Q: The target is a DUF2147 domain-containing protein from Burkholderiales: MMRSMVFLMCSLAALQSAVAATASDVTGLWRSADGQAIIEFKACPDAPSAICGTLVWETTADKADTSCGVHIAKLKSFDGEAWRDGWVYDPRNNKYYKGVVRTNEKGLLIRAYIGTEMLGETEQLTREASLPTAPVCKK

The starting binder is this nanobody: EVQLVESGGGLVQPGRSLTLSCAASGFKGSFGTMGWYRQAPGKQRELVAAIDRLETNYADSVKGRFTISRDNAKNSIYLQMNSLRPEDTALYYCAALELKREIEYWGQGTQVTVSS

A: Every structure and effect on binding here is computed, a judgement from a predicted interface rather than a measurement.

Q: Numbering sequentially along each chain, rank the binder swap E55V against the starting design. Which binds more strongly?

A: The starting design is predicted to bind far more strongly. Its Glu55, in CDR2, forms salt bridges with the target's Arg102 and Arg111. Valine is short and uncharged, so it can pair with neither, and the variant has no reliable bound position. The start remains the template, meaning the best design so far, on which each variant is built.

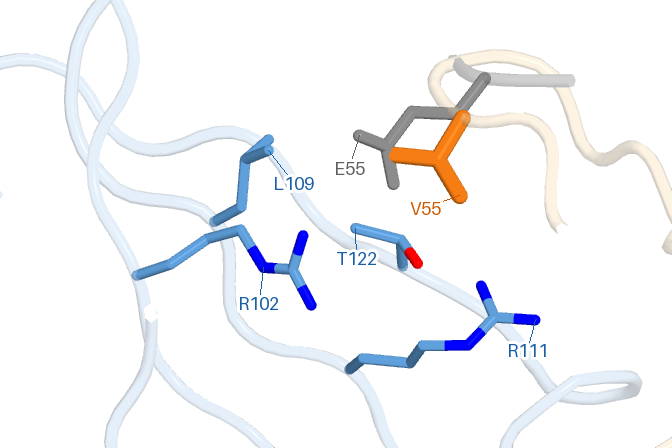
E55V beside target Arg102 and Arg111, with the old side chain gray, the new one orange and target residues blue. Throughout, dashed lines are the polar contacts of just the one model drawn; only those that persist from model to model count as bonds in the text.

Q: Is L97Y+E102W a favourable change for binding?

A: No, it is predicted to be very unfavourable. In the template's CDR3, Leu97 rests against target Ile114, Leu119 and Gly120, while binder Glu102 pairs with target Lys95 and touches Ile114. The variant cannot be placed with confidence. Added aromatic bulk or the lost charge could be responsible, but the two swaps are not separated.

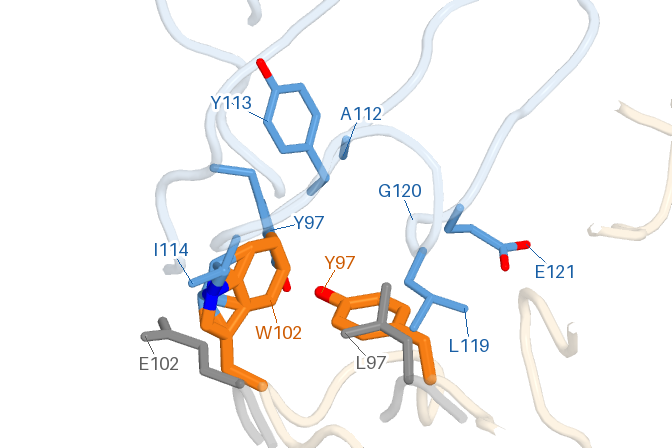
L97Y+E102W near target Tyr97, Ile114, Leu119 and Gly120.

Q: Would L99M+K100V hurt how the binder sticks?

A: Yes, it is predicted to hurt. Binder Leu99, in CDR3, makes a backbone hydrogen bond to target Tyr97 and nestles against that residue, Ala112 and Glu121. Methionine keeps all this and reaches target Ile114, while Val100, like the lysine it replaces, touches target Asn93. However, binder Leu97 and Glu104 both lose target Ile114, and Leu97 also loses Gly120, suggesting that the pair disturbs the loop's packing.

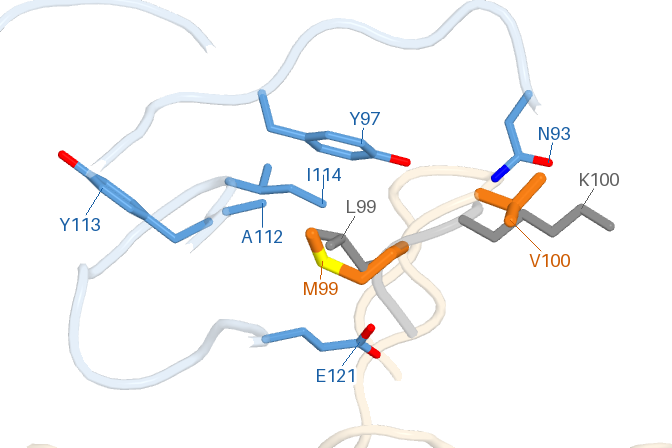
L99M+K100V with target Asn93, Tyr97, Ala112 and Ile114.

Q: Imagine a variant that differs from the template only by G32K. How would its affinity compare?

A: Its predicted affinity is higher, and it becomes the template. Binder Gly32, in CDR1, only grazes target Glu121, whereas lysine lies against it. A positive side chain plausibly suits this acidic neighbour, although no salt bridge is modelled.

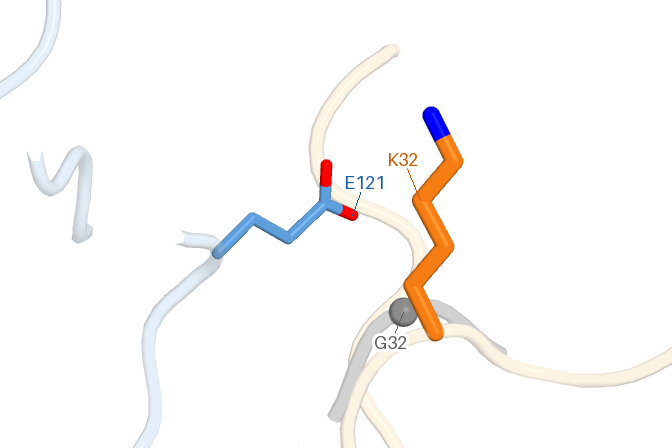
G32K next to target Glu121.

Q: Would E102G strengthen the binder's grip?

A: No, predicted binding stays roughly where it was, and the template keeps Glu102. That residue forms a salt bridge with target Lys95 and leans on Ile114, while glycine hardly reaches either. Binder Asp52 also loses its hydrogen bond to target Thr122, and binder Leu54 slips off target Glu123 and Gln124. The contacts do not explain why this costs so little, but the salt bridge appears dispensable.

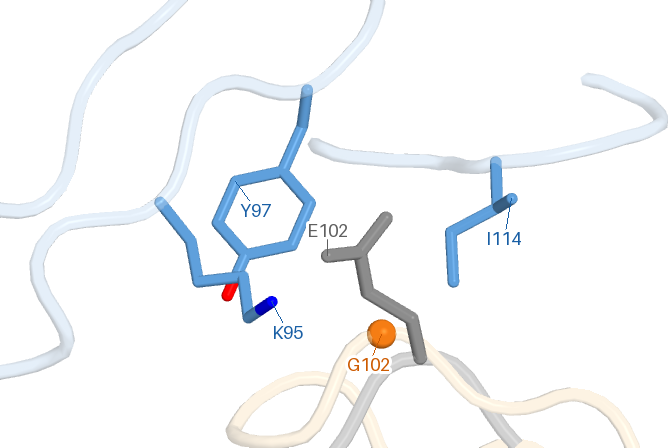
E102G near target Lys95, Tyr97 and Ile114.

Q: Between Y58F+L99F and the template, which binds more strongly?

A: The template, by a wide predicted margin. Binder position 58, in CDR2, only brushes target Met118 with either ring. Phe99 keeps leucine's packing partners and adds target Ile114, but loses the backbone hydrogen bond to target Tyr97. Binder Leu97 comes away from target Ile114 and Gly120, and target Thr122 loses its hydrogen bond with binder Asp52 while gaining packing from Glu55. This variant alone cannot assign the blame.

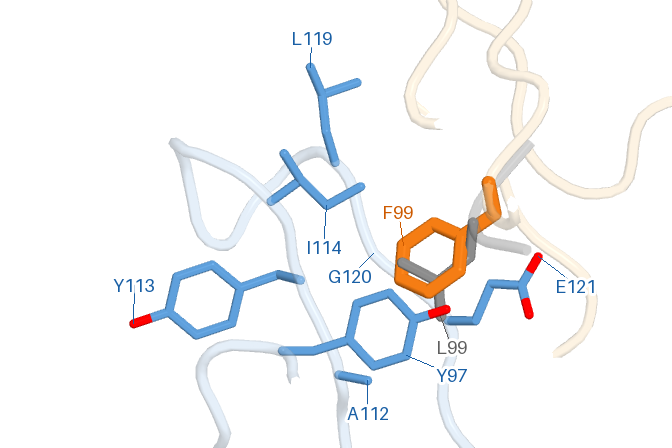
The L99F swap of this pair, among target Tyr97, Ala112, Tyr113 and Ile114.

Q: Is L99F favourable on its own?

A: No, it is computed to be strongly unfavourable, enough to account for the pair's result. The ring touches more of the target than leucine does, adding Ile114 and Gly120, yet the backbone hydrogen bond to target Tyr97 disappears again. Binder Thr33, Asp52 and Leu97 each lose a contact too. The likely reading is that the ring fits poorly and displaces its neighbours.

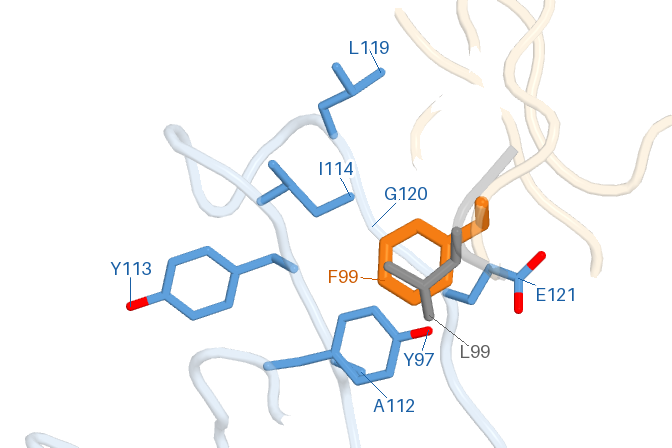
L99F alone, with target Tyr97, Ile114, Gly120 and Glu121.

Q: Would E55L hurt binding?

A: Yes, it is predicted to hurt badly. In the template, Glu55 bridges target Arg102 and Arg111 and hydrogen-bonds to Thr122. With leucine, no dependable complex emerges. Leucine is closer to glutamate in size than valine is, yet both fail, which points to the missing carboxylate.

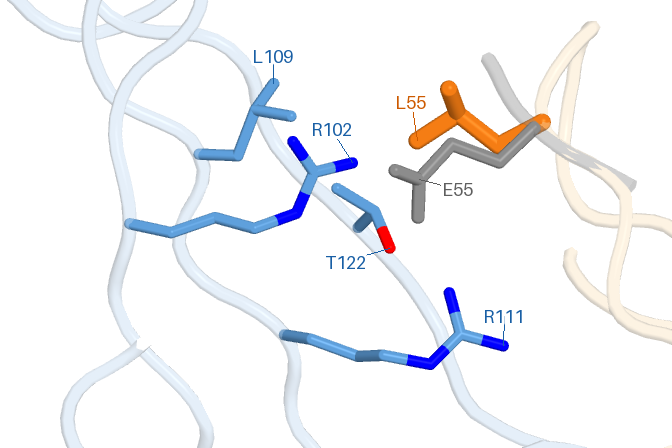
E55L laid onto the template's pose, near target Arg102, Arg111 and Thr122.

Q: Suppose Y58F is the only difference from the template. How does affinity compare?

A: Predicted affinity is comparable, and the template keeps Tyr58. Both side chains merely skim target Met118, so the tyrosine hydroxyl seems to contribute little.

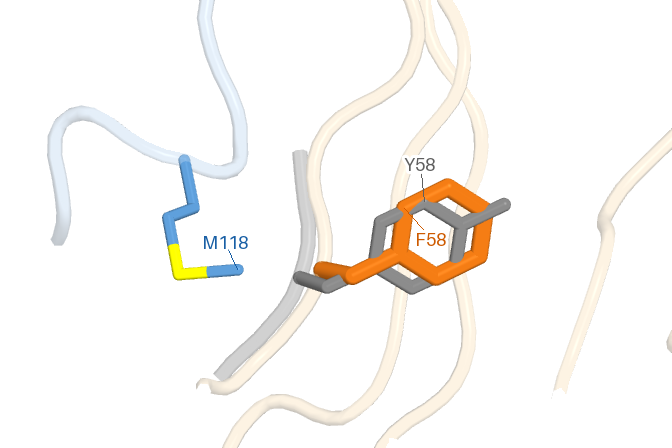
Y58F beside target Met118.

Q: Would L54T tighten the grip?

A: No, it weakens the modelled grip. Binder Leu54, in CDR2, lies along a target strand, covering Thr122, Glu123 and Gln124. Threonine keeps only Thr122, though both it and binder Asp52 gain hydrogen bonds to that residue's backbone. These bonds apparently do not repay the lost coverage of the strand.

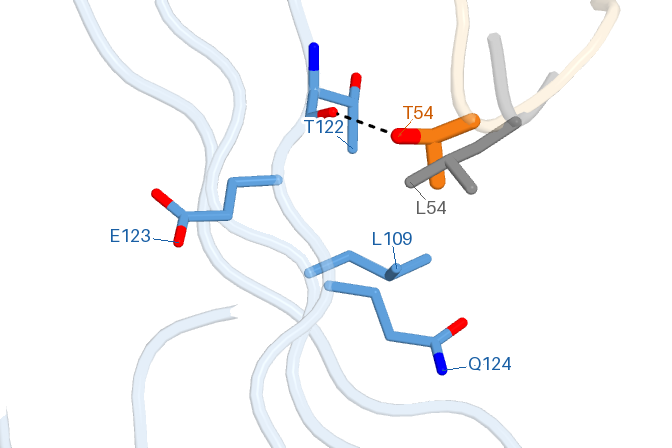
L54T by target Thr122, Glu123 and Gln124.

Q: How does G35R rank against the template?

A: The template is predicted to bind much more strongly. Binder Gly35, in CDR1, sits just within reach of target Leu119, and with arginine the binder finds no convincing placement. A long, charged side chain is probably hard to accommodate against that hydrophobic loop.

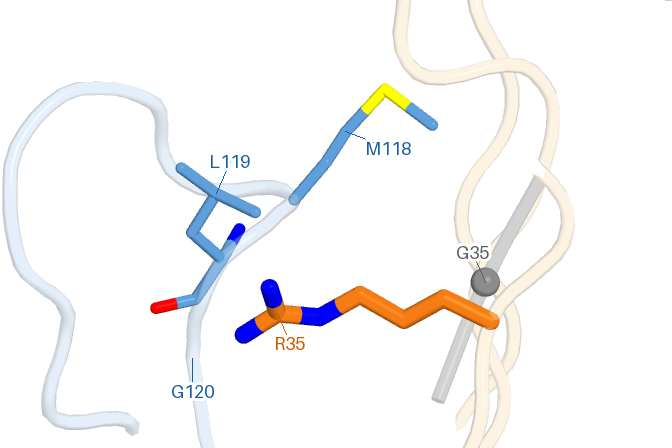
G35R near target Met118, Leu119 and Gly120.

Q: Does L54E+L99V count as a favourable change?

A: No, the prediction is very unfavourable. The template's Leu54 covers target Thr122 through Gln124, and its Leu99 sits among target Tyr97, Ala112, Tyr113 and Glu121. One becomes charged and the other shorter, and the resulting complex is too uncertain to read contacts from. Either swap or both could be at fault.

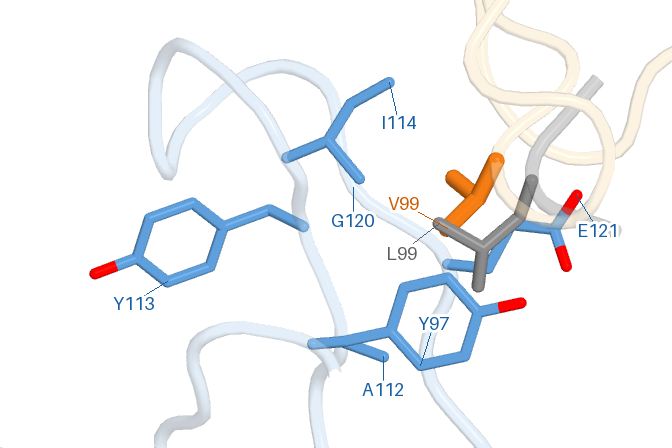
The L99V swap of L54E+L99V, with target Tyr97, Ala112, Tyr113 and Glu121.

Q: Would Y58D+L99V hurt how the binder holds on?

A: Yes, a large loss is predicted. Binder Asp58, like tyrosine, scarcely meets target Met118. Val99 gives up the backbone hydrogen bond and all of leucine's partners, touching target Gly120 instead, and binder Thr33 and Leu97 lose packing. Binder Leu47 gains target Leu119, and binder Lys100 gains a salt bridge to target Asp90 while nearing the like-charged Arg92. Valine may be too short to seat CDR3, though it is not tested alone.

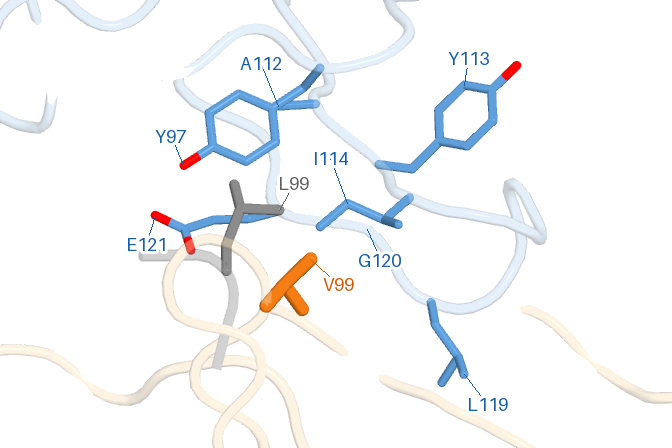
The L99V swap of Y58D+L99V, with target Tyr97, Ile114 and Gly120.

Q: Picture the template with M34F+G35F. What happens to affinity?

A: Expected affinity is far lower. Both original CDR1 residues lightly touch target Leu119. Binder Phe35 now presses on it, while Phe34 has no consistent contact. Binder Leu47, Ala50 and Asp52 gain contacts, but binder Thr33, Leu97 and Leu99 lose target Leu119, Ile114 and Tyr113, respectively. As with G35R, bulk here may crowd the target loop, though Phe34 could also disturb the nanobody's core.

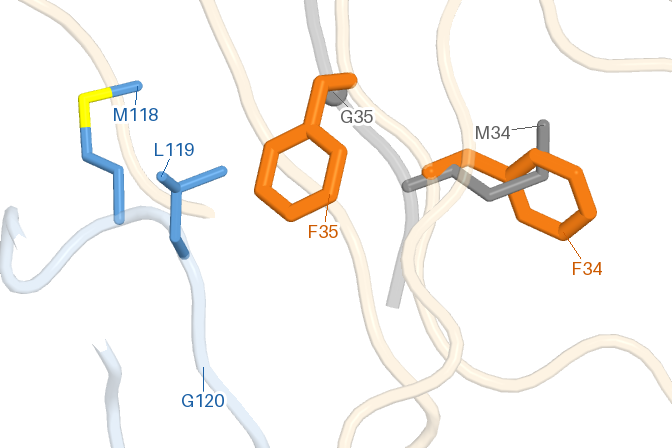
M34F+G35F beside target Met118, Leu119 and Gly120.

Q: Would R101T+E102G strengthen the grip?

A: No, it is predicted to weaken it. Binder Arg101, in CDR3, has no lasting target contact, and threonine only grazes target Lys95. Gly102 drops the salt bridge to that lysine. Binder Leu99 gains target Ile114, but binder Leu97 loses Ile114 and Gly120, and Asp52 loses its bond to target Thr122. Since E102G alone looks neutral, R101T or the combination is implicated, perhaps through the loop's shape.

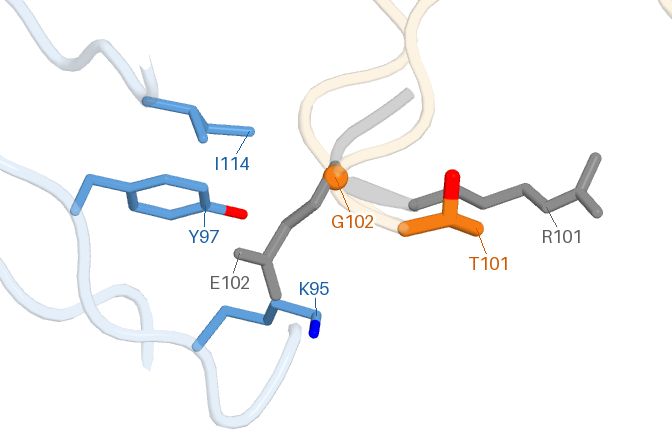
R101T+E102G near target Lys95, Tyr97 and Ile114.

Q: Rank T33A+L54V against the template. Which binds more strongly?

A: The variant is predicted to be stronger, and it becomes the template. Binder Thr33, in CDR1, rests on target Leu119 and Gly120 and hydrogen-bonds to the Gly120 backbone, whereas alanine only skims that region. Binder Val54 keeps leucine's coverage of target Thr122 through Gln124. Binder Asp52 gains a bond to the Thr122 backbone, while binder Glu104 loses target Leu119. Smaller side chains may let the binder settle better, but neither swap can be credited alone, and the new bond also appears in variants that fare worse.

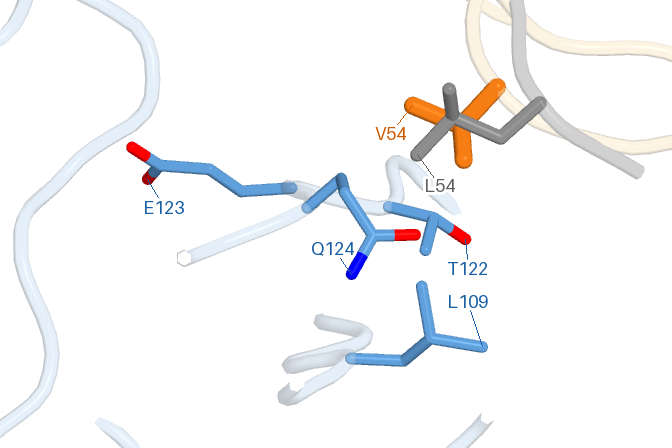
The L54V swap of this pair, with target Thr122, Glu123 and Gln124.

Q: Which design comes out best overall?

A: The one carrying G32K+T33A+L54V. It has a confidently modelled interface and is predicted to bind far better than the start: EVQLVESGGGLVQPGRSLTLSCAASGFKGSFKAMGWYRQAPGKQRELVAAIDRVETNYADSVKGRFTISRDNAKNSIYLQMNSLRPEDTALYYCAALELKREIEYWGQGTQVTVSS

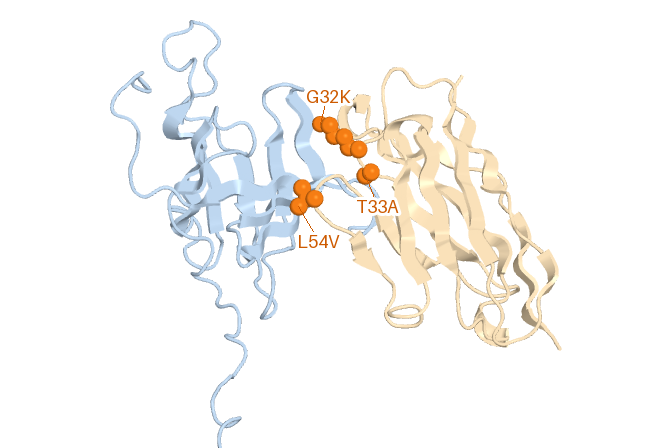
The whole final complex, with the target pale blue, the binder pale orange and the G32K, T33A and L54V side chains as orange spheres.

Q: What does this target want from a binder?

A: The predictions favour acidic CDR2 residues facing the target's arginines: Glu55 for Arg102 and Arg111, and Asp52 for Arg111, both also hydrogen-bonding to target Thr122. Binder position 54 does best with an aliphatic side chain spanning target Thr122 through Gln124. In CDR3, they favour Leu99 with its backbone bond to target Tyr97, and Leu97 seated on target Ile114, Leu119 and Gly120. Binder Tyr37, Leu47 and Asn57 cover more of that target loop, at Thr116, Met118 and Leu119. In CDR1, they favour Lys32 beside target Glu121, glycine at 35 and, at least alongside Val54, alanine at 33.

Binder position 58 tolerates phenylalanine and 102 tolerates glycine, each as a lone swap. The predictions argue against hydrophobic replacements for Glu55, threonine at 54, phenylalanine at 99 and bulk at 35. Extra contacts do not appear to pay when they come with the loss of Leu97's packing.